# Substitutions in a nanobody designed against UPF0102 protein NCTC13150_00934

Target, UPF0102 protein NCTC13150_00934 from Urinicoccus: MNHISFGARGEEIAANYLSNLGYKILRRNYKNSIGELDIIALDGITLVVVEVKTRKNDRYGHAFEAVHESKQRKIKDTTLLFLQEEGNRFLECRFDVIEVYPYREKQCNHFIDAFW

Starting nanobody, numbered sequentially along the chain: QVQLQESGGGLVAAGGSLRLSCAASGNLGSDYVMGWYRQAPGKERELVASILSSGVTYYADSVKGRFTISRDNAKNTVYLAMASLKPEDTAVYYCAALEVRRSSRRGGMFLIKQYWGQGTQVTVSS

The two are predicted to dock like this:
Amino acid sequence: MNHISFGARGEEIAANYLSNLGYKILRRNYKNSIGELDIIALDGITLVVVEVKTRKNDRYGHAFEAVHESKQRKIKDTTLLFLQEEGNRFLECRFDVIEVYPYREKQCNHFIDAFW
Amino acid sequence: QVQLQESGGGLVAAGGSLRLSCAASGNLGSDYVMGWYRQAPGKERELVASILSSGVTYYADSVKGRFTISRDNAKNTVYLAMASLKPEDTAVYYCAALEVRRSSRRGGMFLIKQYWGQGTQVTVSS
């Protein structure tokens, strides 16, 4: 798979970043009838839903400002249905944003607990 | 603590209708999904229909077009209107709720809680 979209490259970088931090990746590009979640992972026992924003440069340095209120609501609703499908497997969750700059030495800015 | 109480089950002829009710006592937070599962003898429990706190609904393919989920916020009650019932719909129907509530202990972290009713039998005779 030698030619992937700019966004798909960003998601791969984010997933590798999370794996290197010790997170277990559960799902990538999860979709249900409500919406889509970029990455679903575990940080220990905490379910982490991660929104990935891939950027060419850092002139837009506030990832949480880029996750619009309507998008946040969509992510929450999509997550609720995911949790219902999983049959009560999880006791706590968190919402993170990762900004990915594929052309930089430090590629990931990880905003833990980015929206609520 | 939230408790869920189902009502409205019973025996009905094929092609008939029933309406199930699920009253929640206690307060679900701002982010939740309520819905109905069913379990037929010898089968695993399956999700039938859901309604989210936002008002968004979900239906299993097997019931689309025949079942309608709705919510009365004033009564804290969810309804499942079942029409065109088939013998295959025979099952114990369970109301369930899943809520995601912000933890006061850690900012941004949410606690997940699930609640179940006792179940109500629906029997559809051929």

All structures and changes in binding described here were computed, not measured.

1. The first mutant combined Y32L in CDR1 with S50P in CDR2, and its predicted affinity was much lower than that of the starting design. Binder S50 had formed a hydrogen bond with target Q84, whereas proline, which has no polar side-chain group, rested against target L81. Binder position 32 lost its faint contact with target L80, and hydrogen bonds to target D77 and D113 disappeared elsewhere. Either substitution could have been responsible.

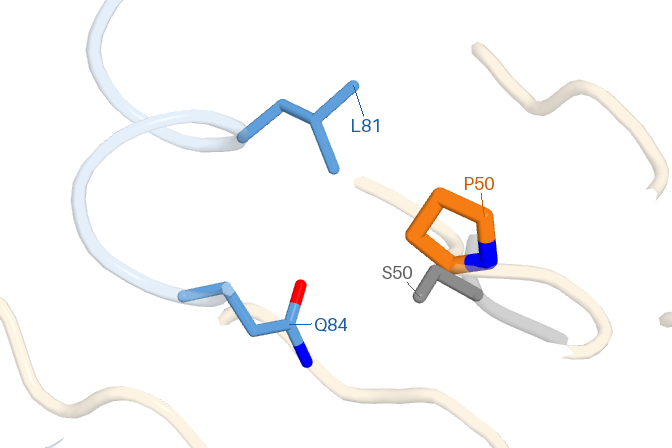
S50P beside target L81 and Q84, with the old side chain in gray, the new one in orange and target residues in blue. Dashes in these pictures mark polar contacts in a single prediction; only those that persist from model to model count as bonds in the text.

2. With Y58G in CDR2 and F110Y in CDR3, the modelled interaction was essentially unchanged. Glycine gave up the tyrosine's contact with target L81. Binder Y110 kept the backbone hydrogen bond to target C93 and still lay against C93 and F95, though no longer against W116. Both lost contacts seemed dispensable, and the starting design remained the running best.

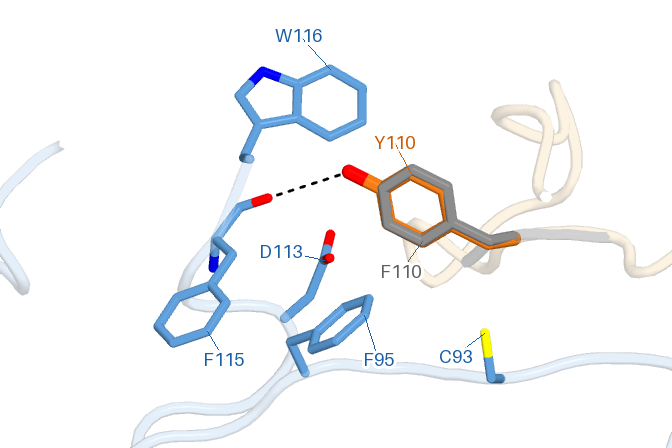
F110Y with target C93, F95, D113, F115 and W116.

3. D31T in CDR1, paired with S50T, made the modelled interaction much weaker. Binder D31 had only grazed target K76 and L80, and threonine settled against L80. Binder T50 preserved the hydrogen bond to target Q84 and added packing there. These contacts did not explain the loss, although a branched side chain may have crowded position 50, or the negative charge at 31 may have been useful near the target lysine.

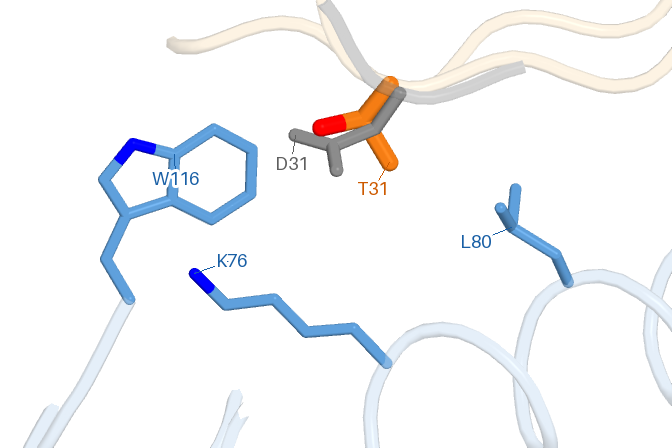
D31T with target K76, L80 and W116.

4. Predicted affinity was lower for the mutant carrying V33I in CDR1 and I112P in CDR3. Binder I33 extended the valine's contact with target Q84 to L80 and L81 on the same helix. Binder I112, however, had nestled among target L83, F90, L91, E92 and C93, with a backbone hydrogen bond to L91, and proline retained only the E92 contact. Proline lacks a backbone NH, and the loss of this bond and the surrounding packing probably outweighed any gain at 33.

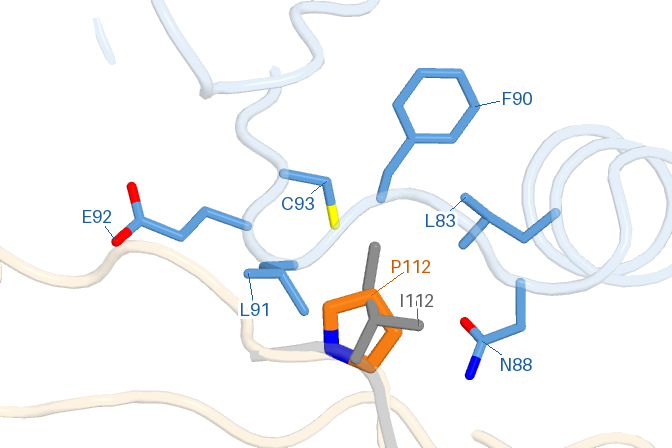
I112P with target L83, N88, F90, L91, E92 and C93.

5. Y32E together with S54N in CDR2 gave a far lower predicted affinity. Binder N54 hydrogen-bonded to target D77 as serine had, while E32 made no lasting contact. Elsewhere, binder L47, L52 and I112 lost their packing against target Q84, L80 and F90, respectively. The damage appeared indirect, perhaps because the tyrosine had helped shape the binder's loops, but neither substitution was isolated.

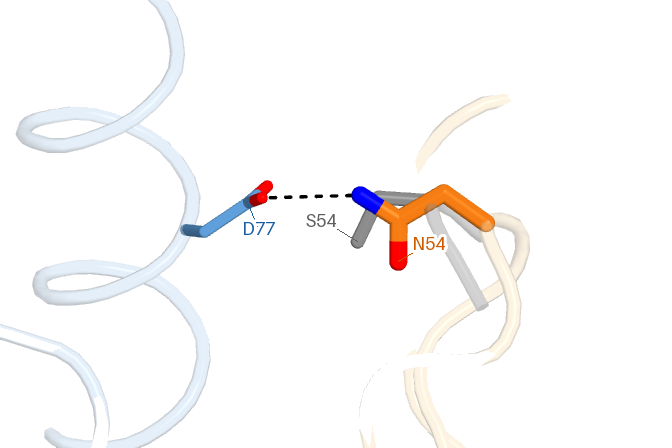
S54N beside target D77.

6. When S50A was combined with L111W in CDR3, the modelled interaction got weaker. Alanine could not make the serine's hydrogen bond to target Q84, although binder Q114 formed one with that residue. Tryptophan merely brushed target L91 and E92, as leucine had, so its bulk added no useful packing. Binder V100 also lost touch with target L80, and the source of the decline was uncertain.

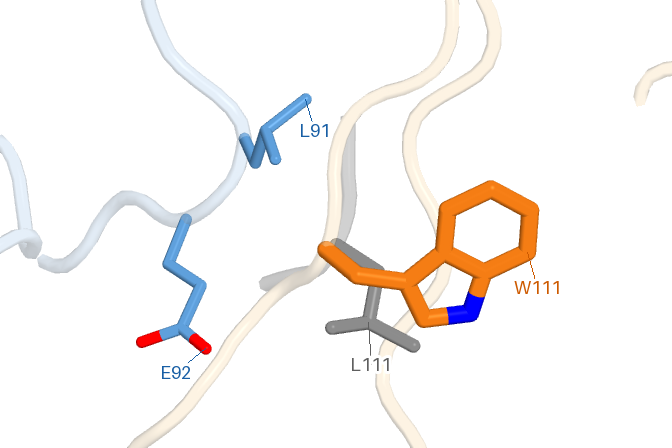
L111W next to target L91 and E92.

7. L52V in CDR2 and G108K in CDR3 left predicted affinity about the same. Binder L52 had reached target I34, D77 and L80, and the shorter valine reached only D77. Binder K108 lay against target D113 in place of the glycine's backbone hydrogen bond, without forming a salt bridge despite the opposite charges. The starting design was retained.

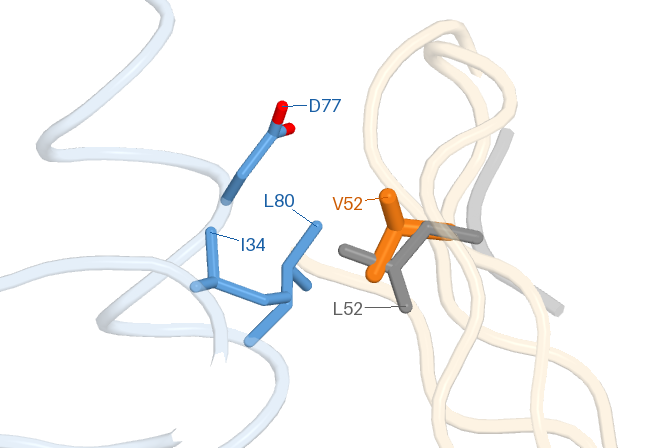
L52V with target I34, D77 and L80.

8. V33I returned, this time with M109P in CDR3, and the modelled interaction got stronger. The extra carbon of binder I33 again brought target L80 and L81 into contact alongside Q84, a good chemical match for those leucines. Binder P109 touched target E92 as methionine had and may have stiffened the loop. Binder V100 gained packing against target C93, while G108 lost its bond to target D113. The credit could not be divided, and both substitutions entered the running best.

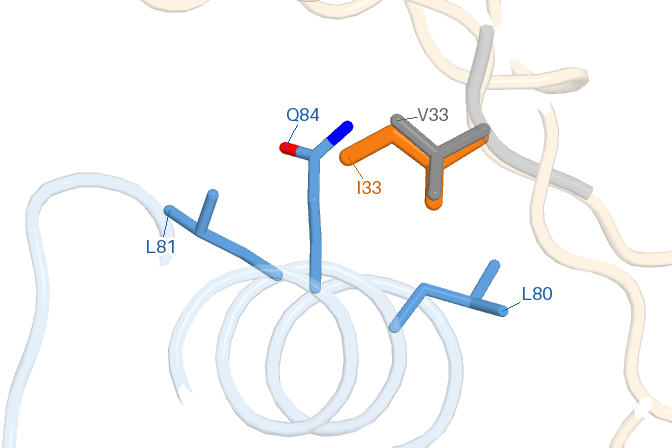
V33I with target L80, L81 and Q84.

9. D31P and the CDR3 substitution R102S lowered predicted affinity relative to the new running best. In that design, binder R102 had formed a salt bridge with target D113, and serine made no lasting contact. Binder P31 turned glancing contacts with target L80 and W116 into firmer packing, but removed the acid near K76. Losing either charge may have cost more than the nonpolar contact returned.

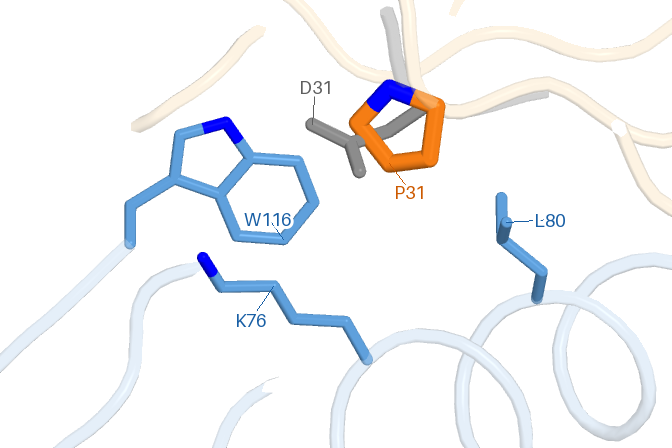
D31P with target K76, L80 and W116.

10. The modelled interaction became much weaker with S54P and, in CDR3, V100P. Binder P54 lacked the serine's hydrogen bond to target D77, and P100 kept the contact with target L80 but not C93. Binder L52 also slipped from target L80, and the salt bridge from binder R102 broke. Either proline might have forced an unsuitable backbone shape on its loop.

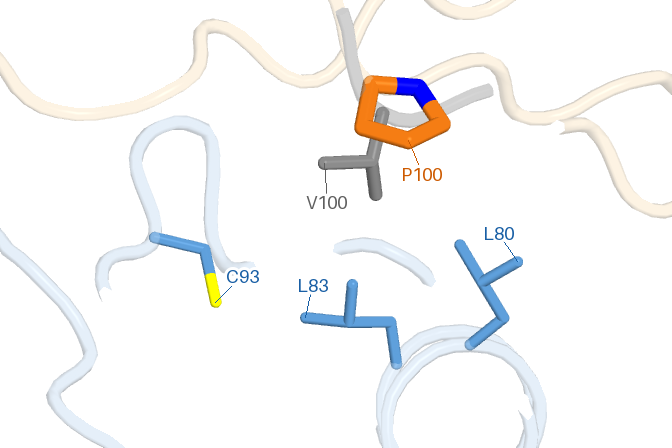
V100P with target L80, L83 and C93.

11. A mutant bearing S50D and I112F had much lower predicted affinity. Binder D50 still hydrogen-bonded to target Q84, but placed a larger, charged group there, and binder Y37 and L47 lost their contacts with that glutamine. Binder F112 kept the backbone bond to target L91 yet no longer packed against F90 or L91. The flat ring probably fitted less well than isoleucine, though the aspartate may have been just as costly.

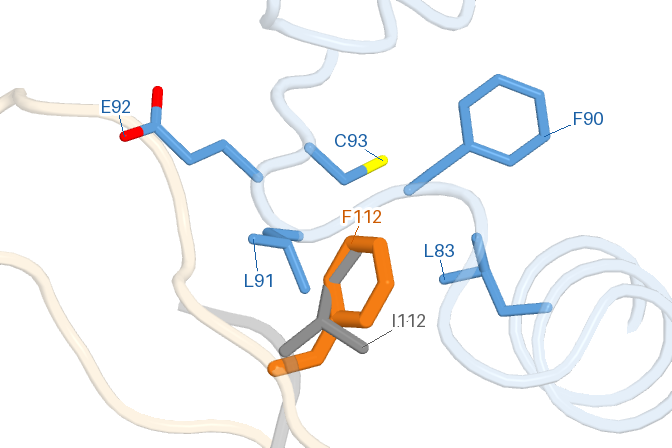
I112F with target L83, F90, L91, E92 and C93.

12. Pairing L52V with Q114T in CDR3 produced no appreciable change in the modelled interaction. Binder V52 contacted target I34 and D77 but again fell short of L80, and T114 only skimmed target N88, against which glutamine had rested. Both positions apparently tolerated a shorter side chain, but neither substitution was carried forward.

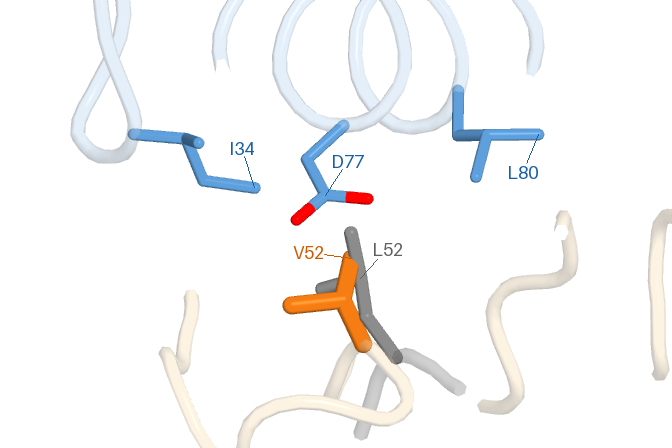
L52V with target I34, D77 and L80.

13. Y58F with I112E sharply lowered predicted affinity. Binder F58 lay against target L81 as tyrosine had. Binder E112 lost the isoleucine's packing and its backbone bond to target L91, keeping only a faint contact with N88, and the nanobody shifted on the target. Glutamate was the likelier cause, since a negative charge is poorly suited to a largely hydrophobic site bordered by target E92.

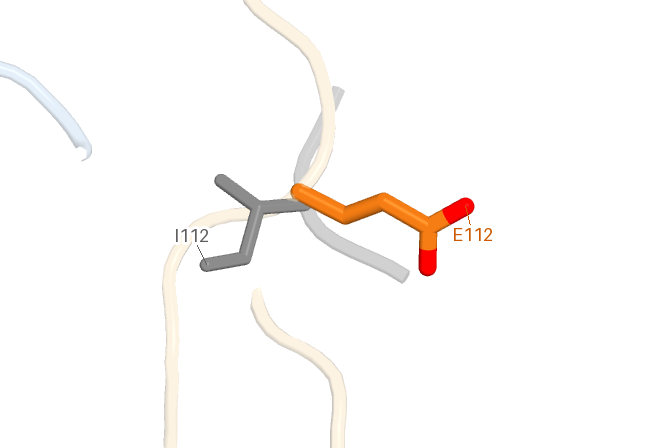
I112E, with the old binder superposed on the new pose and no target residue near enough to be shown.

14. For Y32S with I112L, the modelled interaction was weaker. Binder S32 grazed target L80 as tyrosine had, and L112 reproduced the isoleucine's packing and backbone bond. Elsewhere, binder S54 lost its hydrogen bond to target D77, and V100 its contact with target C93. The contacts at the substituted positions offered no explanation, leaving either the leucine's different branching or the missing tyrosine as possible causes.

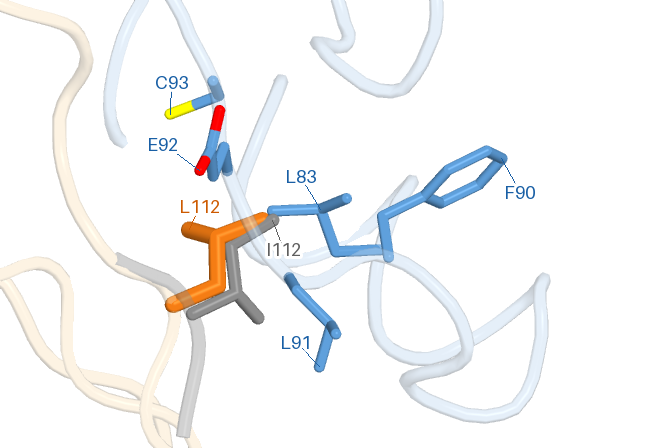
I112L with target L83, F90, L91, E92 and C93.

15. Predicted affinity held roughly steady with S50G and S53Q, both in CDR2, and the running best was kept. Binder G50 lost the hydrogen bond to target Q84, while position 53 made no lasting contact before or after. The bond from binder S54 to target D77 also vanished, and new ones formed to target R73 and F115. Since mutants with threonine or aspartate at 50 had kept the Q84 bond and fared far worse, small size may have mattered more there than hydrogen bonding.

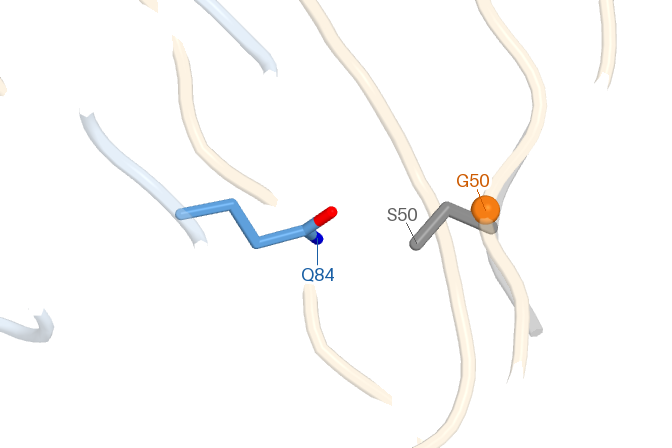
S50G beside target Q84.

16. V100L and L111K, both in CDR3, raised predicted affinity. Binder L100 kept the valine's contacts with target L80 and C93 and extended to F95, covering more nonpolar surface. Binder K111 formed a salt bridge with target E92, which leucine had only brushed. The backbone of binder S30 bonded to target R73, while binder Y37, S54 and R102 lost polar links to target Q84, D77 and D113, respectively. Either substitution or both may have produced the gain, and both were kept.

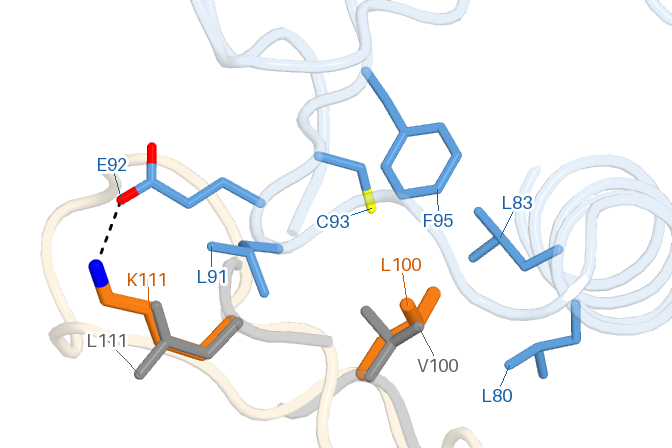
V100L and L111K with target L80, L83, L91, E92, C93 and F95.

The best design overall carried V33I, V100L, M109P and L111K. Its interface was modelled with confidence, and its predicted affinity was far higher than at the start.

Final nanobody: QVQLQESGGGLVAAGGSLRLSCAASGNLGSDYIMGWYRQAPGKERELVASILSSGVTYYADSVKGRFTISRDNAKNTVYLAMASLKPEDTAVYYCAALELRRSSRRGGPFKIKQYWGQGTQVTVSS

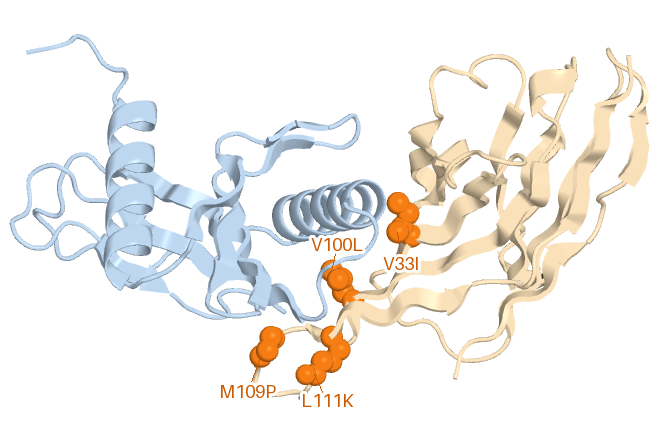
The final complex, with the target in pale blue, the binder in pale orange and side chains that differ from the start as orange spheres.

The predictions favored a binder that covered the target helix at L80, L81, L83 and Q84 while pairing its CDR3 backbone with target L91 and C93. Aliphatic side chains carried much of this interface: isoleucine at binder 33, leucine at 100 and especially isoleucine at 112, where every mutant with a replacement fared worse. An aromatic ring at binder 110 lay against target F95, and proline was accommodated at 109. Complementary charges accompanied this packing, with binder K111 opposite target E92 and, in the final model, binder D31 forming salt bridges with target R73 and K76. Binder positions 52, 58, 108 and 114 appeared more forgiving.

The predictions also favored serine or glycine at binder 50 and retention of binder D31, Y32 and S54. They argued against a charge or aromatic ring at 112, larger side chains at 50, and proline at 54, 100 or 112. Because substitutions were always made in pairs, each of these preferences remained an inference.